# Side-chain changes in an Fv modelled against an Enterococcus DUF2922 protein

The target was a DUF2922 family protein from Enterococcus pallens, possibly a single domain of it. The modelled site combined a helical face, a short stretch of strand and the neighbouring loops.

Target sequence: MNRVVKLVSLFRNGAGKSQTWSLNNPDTTKTPSQIKGLLEEMSKLNLFQKDGIRLFDTVVSAKYVETIETPIFEEVPVTR

Starting antibody Fv: VH: QVQLVQSGAEVKKPGASVKVSCKGSGYTFTDYFMHWVRQAPGQRLEWIGEINPESRVTKYNQKFKGRVTLTVDISASTAYMELSSLRSEDTAVYYCARSTLLGAFLIWGQGTLVTVSS VL: DVVMTQSPLSLPVTPGEPASISCRSSQSFNDPFALASLNWYLQKPGQSPQLLIYGLAIRASGVPDRFSGSGSGTDFTLKISRVEAEDVGVYYCMQSFSRSPTFGQGTKVEIK

Structure prediction before any mutation:
Amino acid sequence: MNRVVKLVSLFRNGAGKSQTWSLNNPDTTKTPSQIKGLLEEMSKLNLFQKDGIRLFDTVVSAKYVETIETPIFEEVPVTR
Amino acid sequence: QVQLVQSGAEVKKPGASVKVSCKGSGYTFTDYFMHWVRQAPGQRLEWIGEINPESRVTKYNQKFKGRVTLTVDISASTAYMELSSLRSEDTAVYYCARSTLLGAFLIWGQGTLVTVSS
Amino acid sequence: DVVMTQSPLSLPVTPGEPASISCRSSQSFNDPFALASLNWYLQKPGQSPQLLIYGLAIRASGVPDRFSGSGSGTDFTLKISRVEAEDVGVYYCMQSFSRSPTFGQGTKVEIK
């Protein structure tokens, strides 16, 4: 299957600027409220910062982004 | 006061099934995933599976897929684990555990000993 | 799936002395959510496991500040700055980021 799903999350960092983060192959069984709660748990941990600024200060939004690749052809090296 | 209270010890013969219950109190039952973990004598903790009580979607450890069924009764705030085709190596203490959304098992039941013997 | 390997498996200690437990994962944890899903549990004799450290380094409610967690990549450490008699039991690391949560083998801490 050439289908990839990402959970794309938008946060505001500690300076109020946008901070995007994505997770490959997310657990899609979570409800919207469970996803929001998970992202809020991540922001509360306060484990991650860059140059003294928290990366995940405020949860803004989240979405699934799906990419589907349909192969047309693929050459196989000839072994002789 | 968040608590998970499990059903009592069971003694079973090989080939039988067992169903262990886990009643949650002190929290909104559908807000958190329920997990099941076992520990055979002298062995490490082994994850069995989880259930999302809101959607009832389950995930199972591949080792147990086909023999384990996780269910919930939301009105009773109770989760169940049923393990079929029991073998002597299934003798273990079985725990329910409620996880945080990031997957920390914060609250554990007291454990249920299941003994499988001829 | 992800294998968690602890060392040592047995750790006899003298009360008041420090202790350190290592946990190594078979996959590198570079994802912030993977690091946030690394946890430590203590199972005292005859008891259920209890959460000790979650989110790599955060003490669970009621856990004394003598416990600390750290690590990155494949190497994670639980430290007890001064072991007390009540700290005896088996310590487990766990990852809950992959589809199947997995535990280390356990490290038995006991008073010598």
């Amino acid at each position: 299957m050439n289908r990839v799903v990402k959970l794309v999350s938008l946060f505001r960092n500690g300076a109020g600027k946008s901070q995007t983060w994505s997770l490959n192959n997310p657990d899609t069984t979570k409800t919207p409220s469970q996803i929001k709660g998970l992202l809020e748990e991540m922001s509360k941990l306060n484990l991650f910062q860059k140059d003294g600024i928290r990366l995940f200060d405020t949860v803004v939004s989240a979405k699934y982004v799906e990419t589907i690749e349909t192969p047309i052809f693929e050459e196989v090296p000839v072994t002789r | 006061q968040v608590q998970l209270v499990q059903s009592g010890a069971e003694v079973k013969k090989p080939g039988a099934s067992v169903k262990v219950s886990c009643k949650g109190s002190g929290y909104t039952f559908t807000d958190y995933f329920m997990h099941w973990v076992r520990q055979a004598p002298g062995q490490r903790l082994e994850w069995i599976g989880e259930i999302n009580p809101e959607s009832r979607v389950t995930k199972y450890n591949q080792k147990f897929k086909g023999r384990v069924t996780l269910t919930v009764d939301i009105s009773a705030s109770t989760a169940y684990m049923e393990l079929s085709s029991l073998r002597s190596e299934d003798t273990a203490v079985y725990y329910c555990a409620r996880s945080t959304l990031l997957g920390a098992f914060l609250i554990w039941g007291q454990g249920t000993l299941v003994t499988v013997s001829s | 799936d992800v294998v968690m390997t602890q060392s040592p498996l047995s750790l006899p200690v003298t009360p008041g002395e420090p202790a350190s437990i290592s946990c190594r994962s078979s996959q590198s944890f570079n994802d912030p959510f993977a690091l946030a899903s690394l946890n430590w549990y203590l199972q005292k004799p005859g008891q259920s496991p209890q959460l000790l450290i979650y989110g790599l380094a955060i003490r669970a409610s009621g856990v004394p500040d003598r416990f600390s967690g750290s690590g990155s990549g494949t190497d994670f450490t639980l430290k007890i700055s001064r072991v007390e008699a009540e700290d005896v039991g088996v310590y487990y690391c766990m990852q809950s980021f992959s589809r199947s949560p997995t535990f280390g083998q356990g490290t038995k801490v006991e008073i010598k």

Numbering is sequential along each chain and follows no antibody scheme. Binder residues carry VH or VL, and residues without a prefix belong to the target. All structures and outcomes here are model predictions, so experiments might show something different.

At the start, CDR-H3 lay across the helix at Q34, G37, L38 and E41, while CDR-H1 and CDR-H2 met the polar loop from D27 to T31. VL covered a hydrophobic surface that included W21, L23, M42, L45 and F48.

## Step 1: VH T100H

VH T100, in CDR-H3, only grazed E41. With histidine there, the design ranked far lower than the start, which remained the baseline. No reliable pose emerged, so a poor fit of the rigid ring is only a guess.

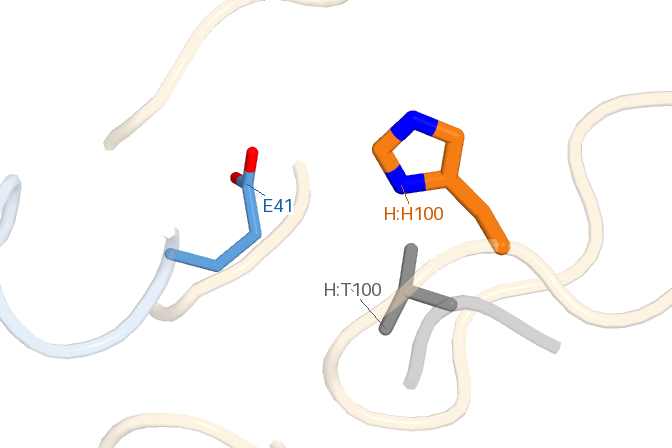
VH T100H beside E41, with the old side chain in gray, the new one in orange and the target in blue. These views use one predicted model apiece and draw its polar contacts as dashes; the text follows the consensus of the predictions, so the two can differ.

## Step 2: VL A36V and Y54F

VL A36 in CDR-L1 rested on M42, and the framework residue VL Y54 on L45. The calculation strongly disfavored changing them to valine and phenylalanine. The complex could not be placed with confidence, and either the added bulk or the missing hydroxyl could have been responsible.

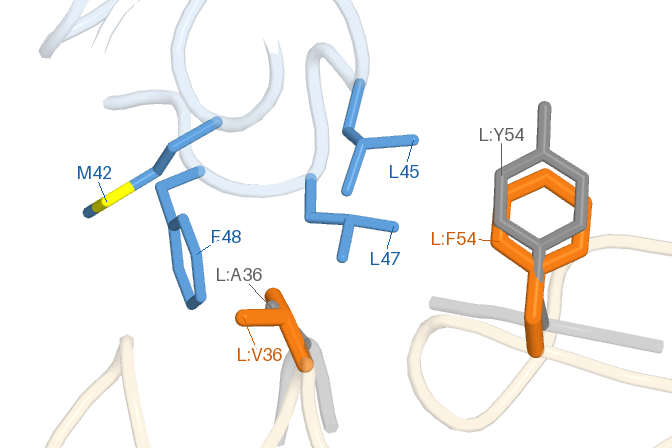
VL A36V and VL Y54F with M42, L45, L47 and F48.

## Step 3: VH V57L

VH V57 in CDR-H2 sat against T29. Lengthening it to leucine left the ranking about the same, and valine stayed. Leucine kept the contact, suggesting that either aliphatic side chain could serve. Elsewhere, VL F33 picked up F11 and L23 without evident benefit.

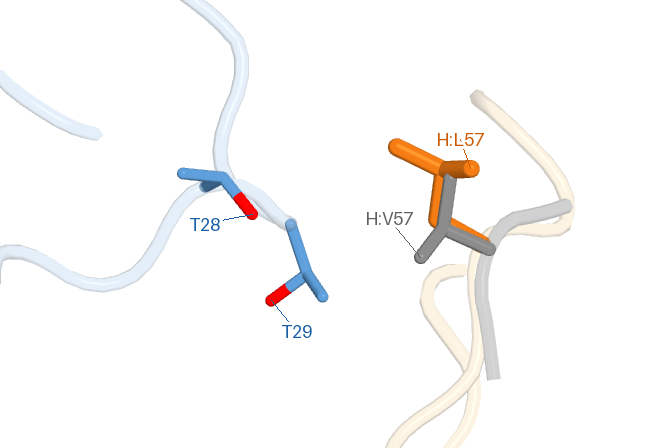
VH V57L near T28 and T29.

## Step 4: VL I58N

Asparagine replaced VL I58, a CDR-L2 residue lying against L47. This design ranked higher and became the baseline. VL N58 touched L45 and hydrogen-bonded to the backbone of N46, while VL L56 took over the contact with L47. VL F33 also gained L23, and VH L102 lost L45. The amide probably helped by satisfying a backbone group in an otherwise greasy loop while L47 stayed covered.

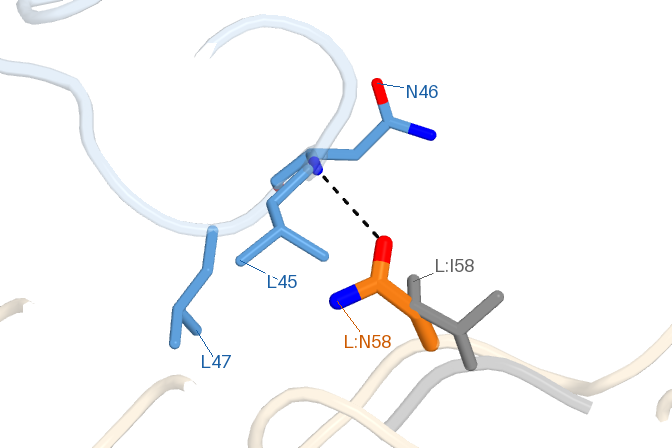
VL I58N with L45, N46 and L47.

## Step 5: VL D31M

In this baseline, VL D31 of CDR-L1 made only glancing contact with S22. Methionine ranked far lower and was dropped. It gave no trustworthy pose, and so slight a contact does not explain the loss. Aspartate may have helped shape the loop.

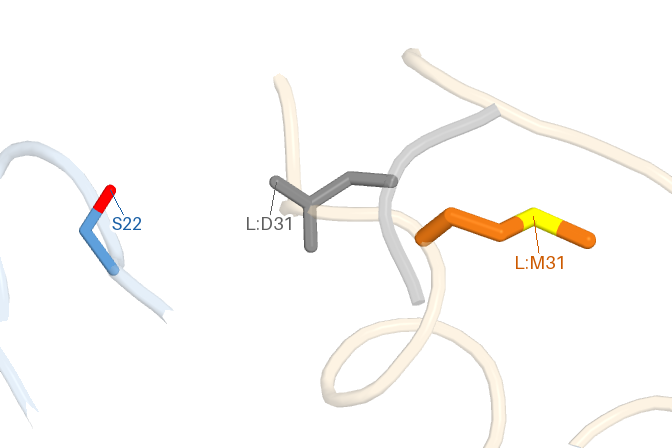
VL D31M next to S22.

## Step 6: VH R56G

VH R56 in CDR-H2 had no persistent contact with the target. The calculation was essentially indifferent to glycine here, and arginine was retained. Glycine found no partner either, consistent with a side chain that contributed little to the interface.

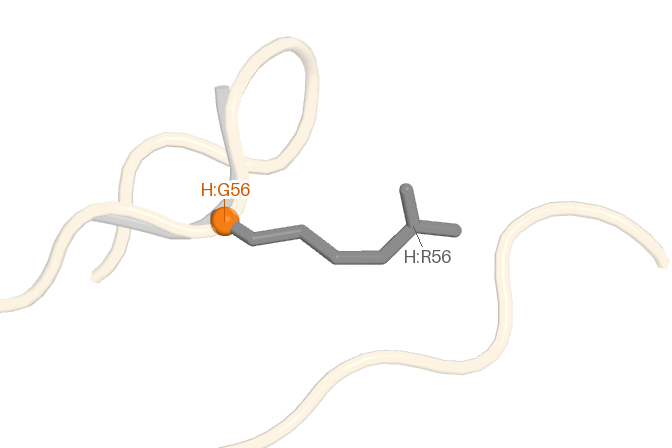
VH R56G, with no target residue near enough to be drawn.

## Step 7: VH S55N

The adjacent VH S55, which just brushed T29, became asparagine. The mutation was favored and carried forward. VH N55 formed a hydrogen bond to the backbone of T29, presumably because the longer amide reached a group that the serine hydroxyl could not.

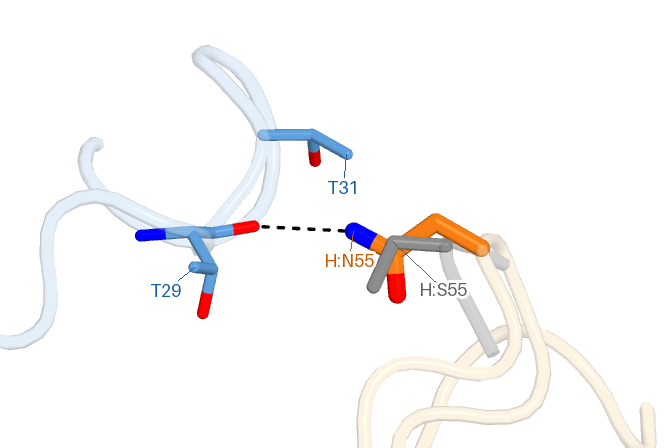
VH S55N with T29 and T31.

## Step 8: VH F33S and N55S

Two serines went in, one for VH F33, which lay against K30 from CDR-H1, and one for VH N55, with its bond to T29. The pair ranked lower, leaving the baseline intact. VH S33 had no lasting contact, and VH S55 again only skimmed T29. Undoing the previous gain could account for the drop, so the cost of losing the ring remained uncertain.

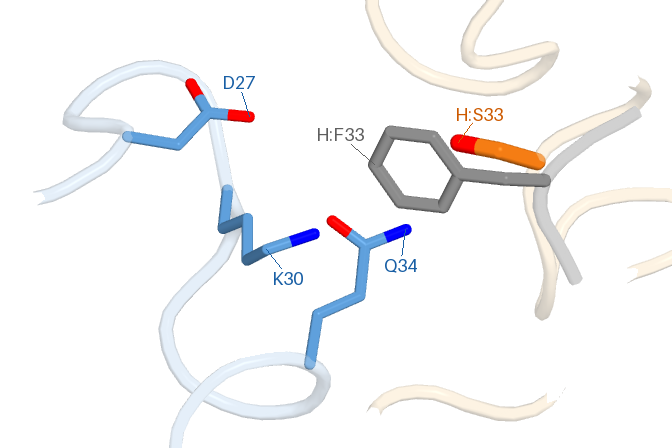
VH F33S with D27, K30 and Q34.

## Step 9: VH L101H and VL F33M

VH L101 covered Q34, G37, L38 and E41, with a hydrogen bond from its backbone to E41. VL F33 nestled among F11, L23, L38, L39 and M42. With histidine and methionine in their respective places, the design ranked higher, and both entered the baseline.

VH H101 kept all of leucine's contacts, and VL M33 touched W21, L23, L38 and M42. Nearby, VH L102 traded M42 for L45. An imidazole may suit the partly polar stretch between Q34 and E41 better than leucine does, although this step alone could not apportion the credit.

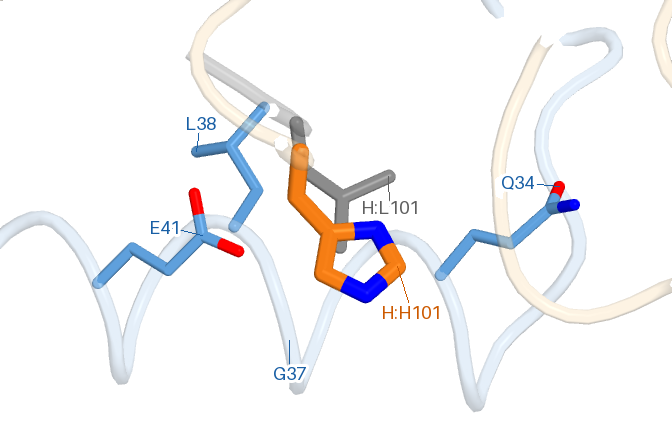
VH L101H with Q34, G37, L38 and E41.

## Step 10: VH T100R

VH T100, still at the margin of E41, was changed to arginine. The result was heavily disfavored and was not kept. Arginine did lie against E41 and form a salt bridge, but VH F33 lost K30, VH N52 lost its hydrogen bond to Q34, and VH E50 was no longer near the like-charged D27. Accommodating the guanidinium seems to have shifted VH, costing more than the new ion pair returned.

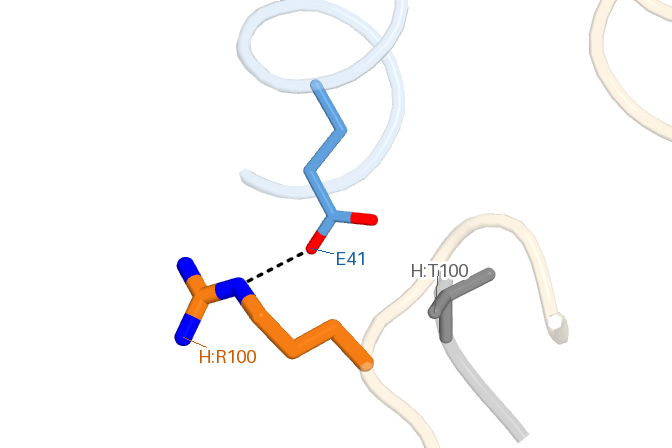
VH T100R beside E41.

## Step 11: VH N52D and V57I

Aspartate replaced VH N52, the partner of Q34, and isoleucine replaced VH V57 against T29. Together they ranked far below the baseline and were discarded. Both local contacts survived and VH L102 regained M42, but VH F33 lost K30, VL A36 lost M42, and VH E50 moved away from D27. Another negative charge in an already acidic CDR-H2 is a plausible cause, though the isoleucine cannot be excluded.

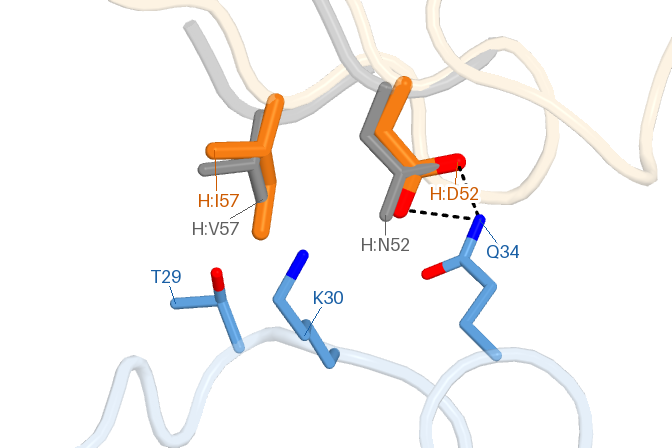
VH N52D and VH V57I with T29, K30 and Q34.

## Step 12: VL F97Y

VL F97 in CDR-L3 leaned on L23. Tyrosine ranked about level with it, so phenylalanine stayed. The new ring had no stable contact with the target, which suggests that this touch on L23 mattered little.

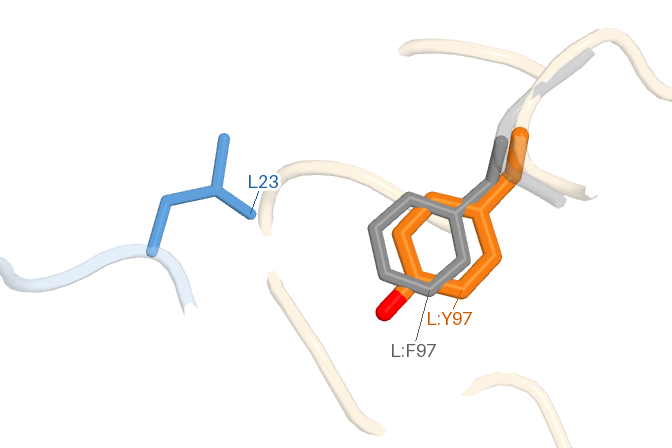
VL F97Y near L23.

## Step 13: VL M33F

VL M33, in contact with W21, L23, L38 and M42, was returned to phenylalanine. The ranking hardly moved, and the baseline kept methionine. The ring touched W21 and L23, while VH L102 picked up M42. Since either hydrophobic residue served here, the gain in step 9 most likely came from VH L101H.

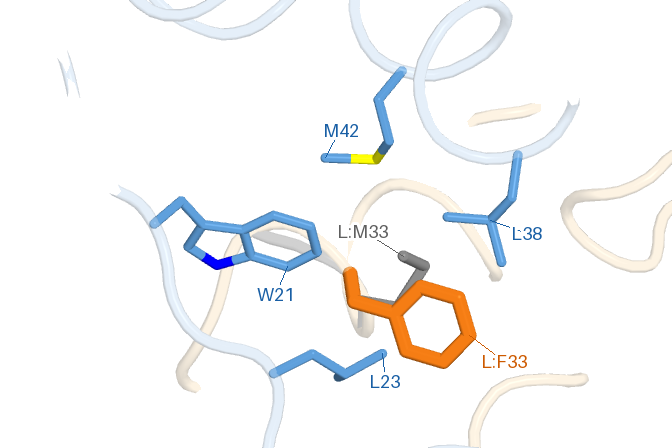
VL M33F with W21, L23, L38 and M42.

## Step 14: VH E54A and T100K

VH E54, which rested on T31, became alanine, and VH T100, at the edge of E41, became lysine. The calculation neither favored nor disfavored the pair, and it was not adopted. VH A54 only grazed T31 and Q34, VH K100 lay against E41, and VH K59 gained a salt bridge to D27. A slender, flexible lysine may fit where histidine and arginine did not, or the two mutations may have offset each other.

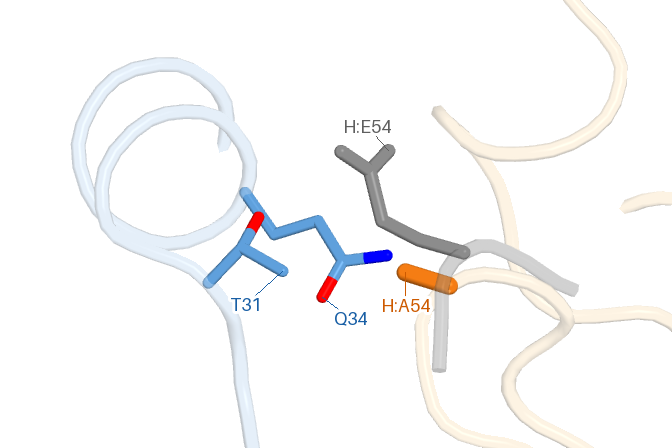
VH E54A with T31 and Q34.

## Step 15: VH L102G

VH L102 contacted L38, E41 and L45, and its backbone hydrogen-bonded to E41. Cutting it back to glycine sent the design far lower in the ranking, so leucine remained. Only the backbone bond survived. The likely cost was lost hydrophobic burial, perhaps compounded by a floppier CDR-H3.

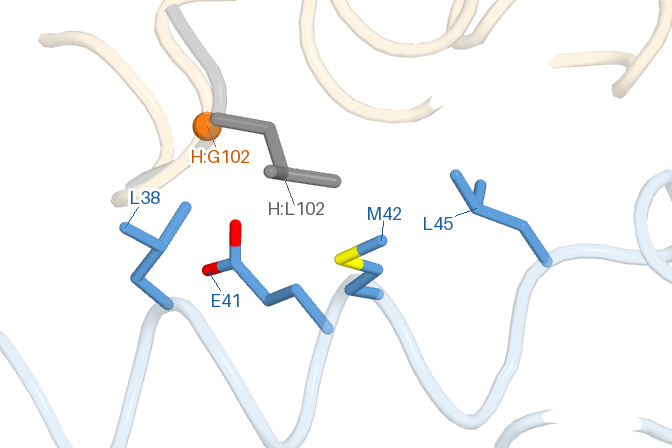
VH L102G with L38, E41, M42 and L45.

## VH S55N and L101H with VL F33M and I58N

The best design overall carried these four mutations. It ranked far higher than the start, and its interface was predicted with confidence.

Final sequence: VH: QVQLVQSGAEVKKPGASVKVSCKGSGYTFTDYFMHWVRQAPGQRLEWIGEINPENRVTKYNQKFKGRVTLTVDISASTAYMELSSLRSEDTAVYYCARSTHLGAFLIWGQGTLVTVSS VL: DVVMTQSPLSLPVTPGEPASISCRSSQSFNDPMALASLNWYLQKPGQSPQLLIYGLANRASGVPDRFSGSGSGTDFTLKISRVEAEDVGVYYCMQSFSRSPTFGQGTKVEIK

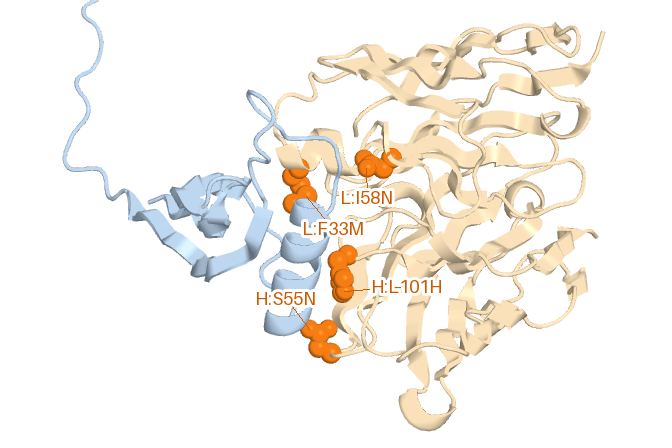
The whole final complex, with the target in pale blue, the binder in pale orange and the side chains that differ from the start as orange spheres.

At the centre of this site, the predictions favored CDR-H3 lying on the helix with its backbone bonded to E41, a leucine at VH 102 and, by inference, a histidine at VH 101. Alongside it, CDR-L1 covered the hydrophobic surface around W21, M42 and F48, where methionine and phenylalanine served about equally at VL 33. At the flanking loops, the predictions favored asparagines able to reach the target's backbone, at VH 55 for T29 and VL 58 for N46. VH 56, VH 57 and VL 97 tolerated the single substitutions tried.

The calculations argued against removing the VH 102 side chain, placing histidine or arginine at VH 100, or putting methionine at VL 31. They also disfavored VL A36V with VL Y54F, VH N52D with VH V57I, and VH F33S with VH N55S, though these were tested only as pairs. Overall, they favored polar additions that left the hydrophobic core covered and kept CDR-H1 and CDR-H2 seated on K30 and Q34.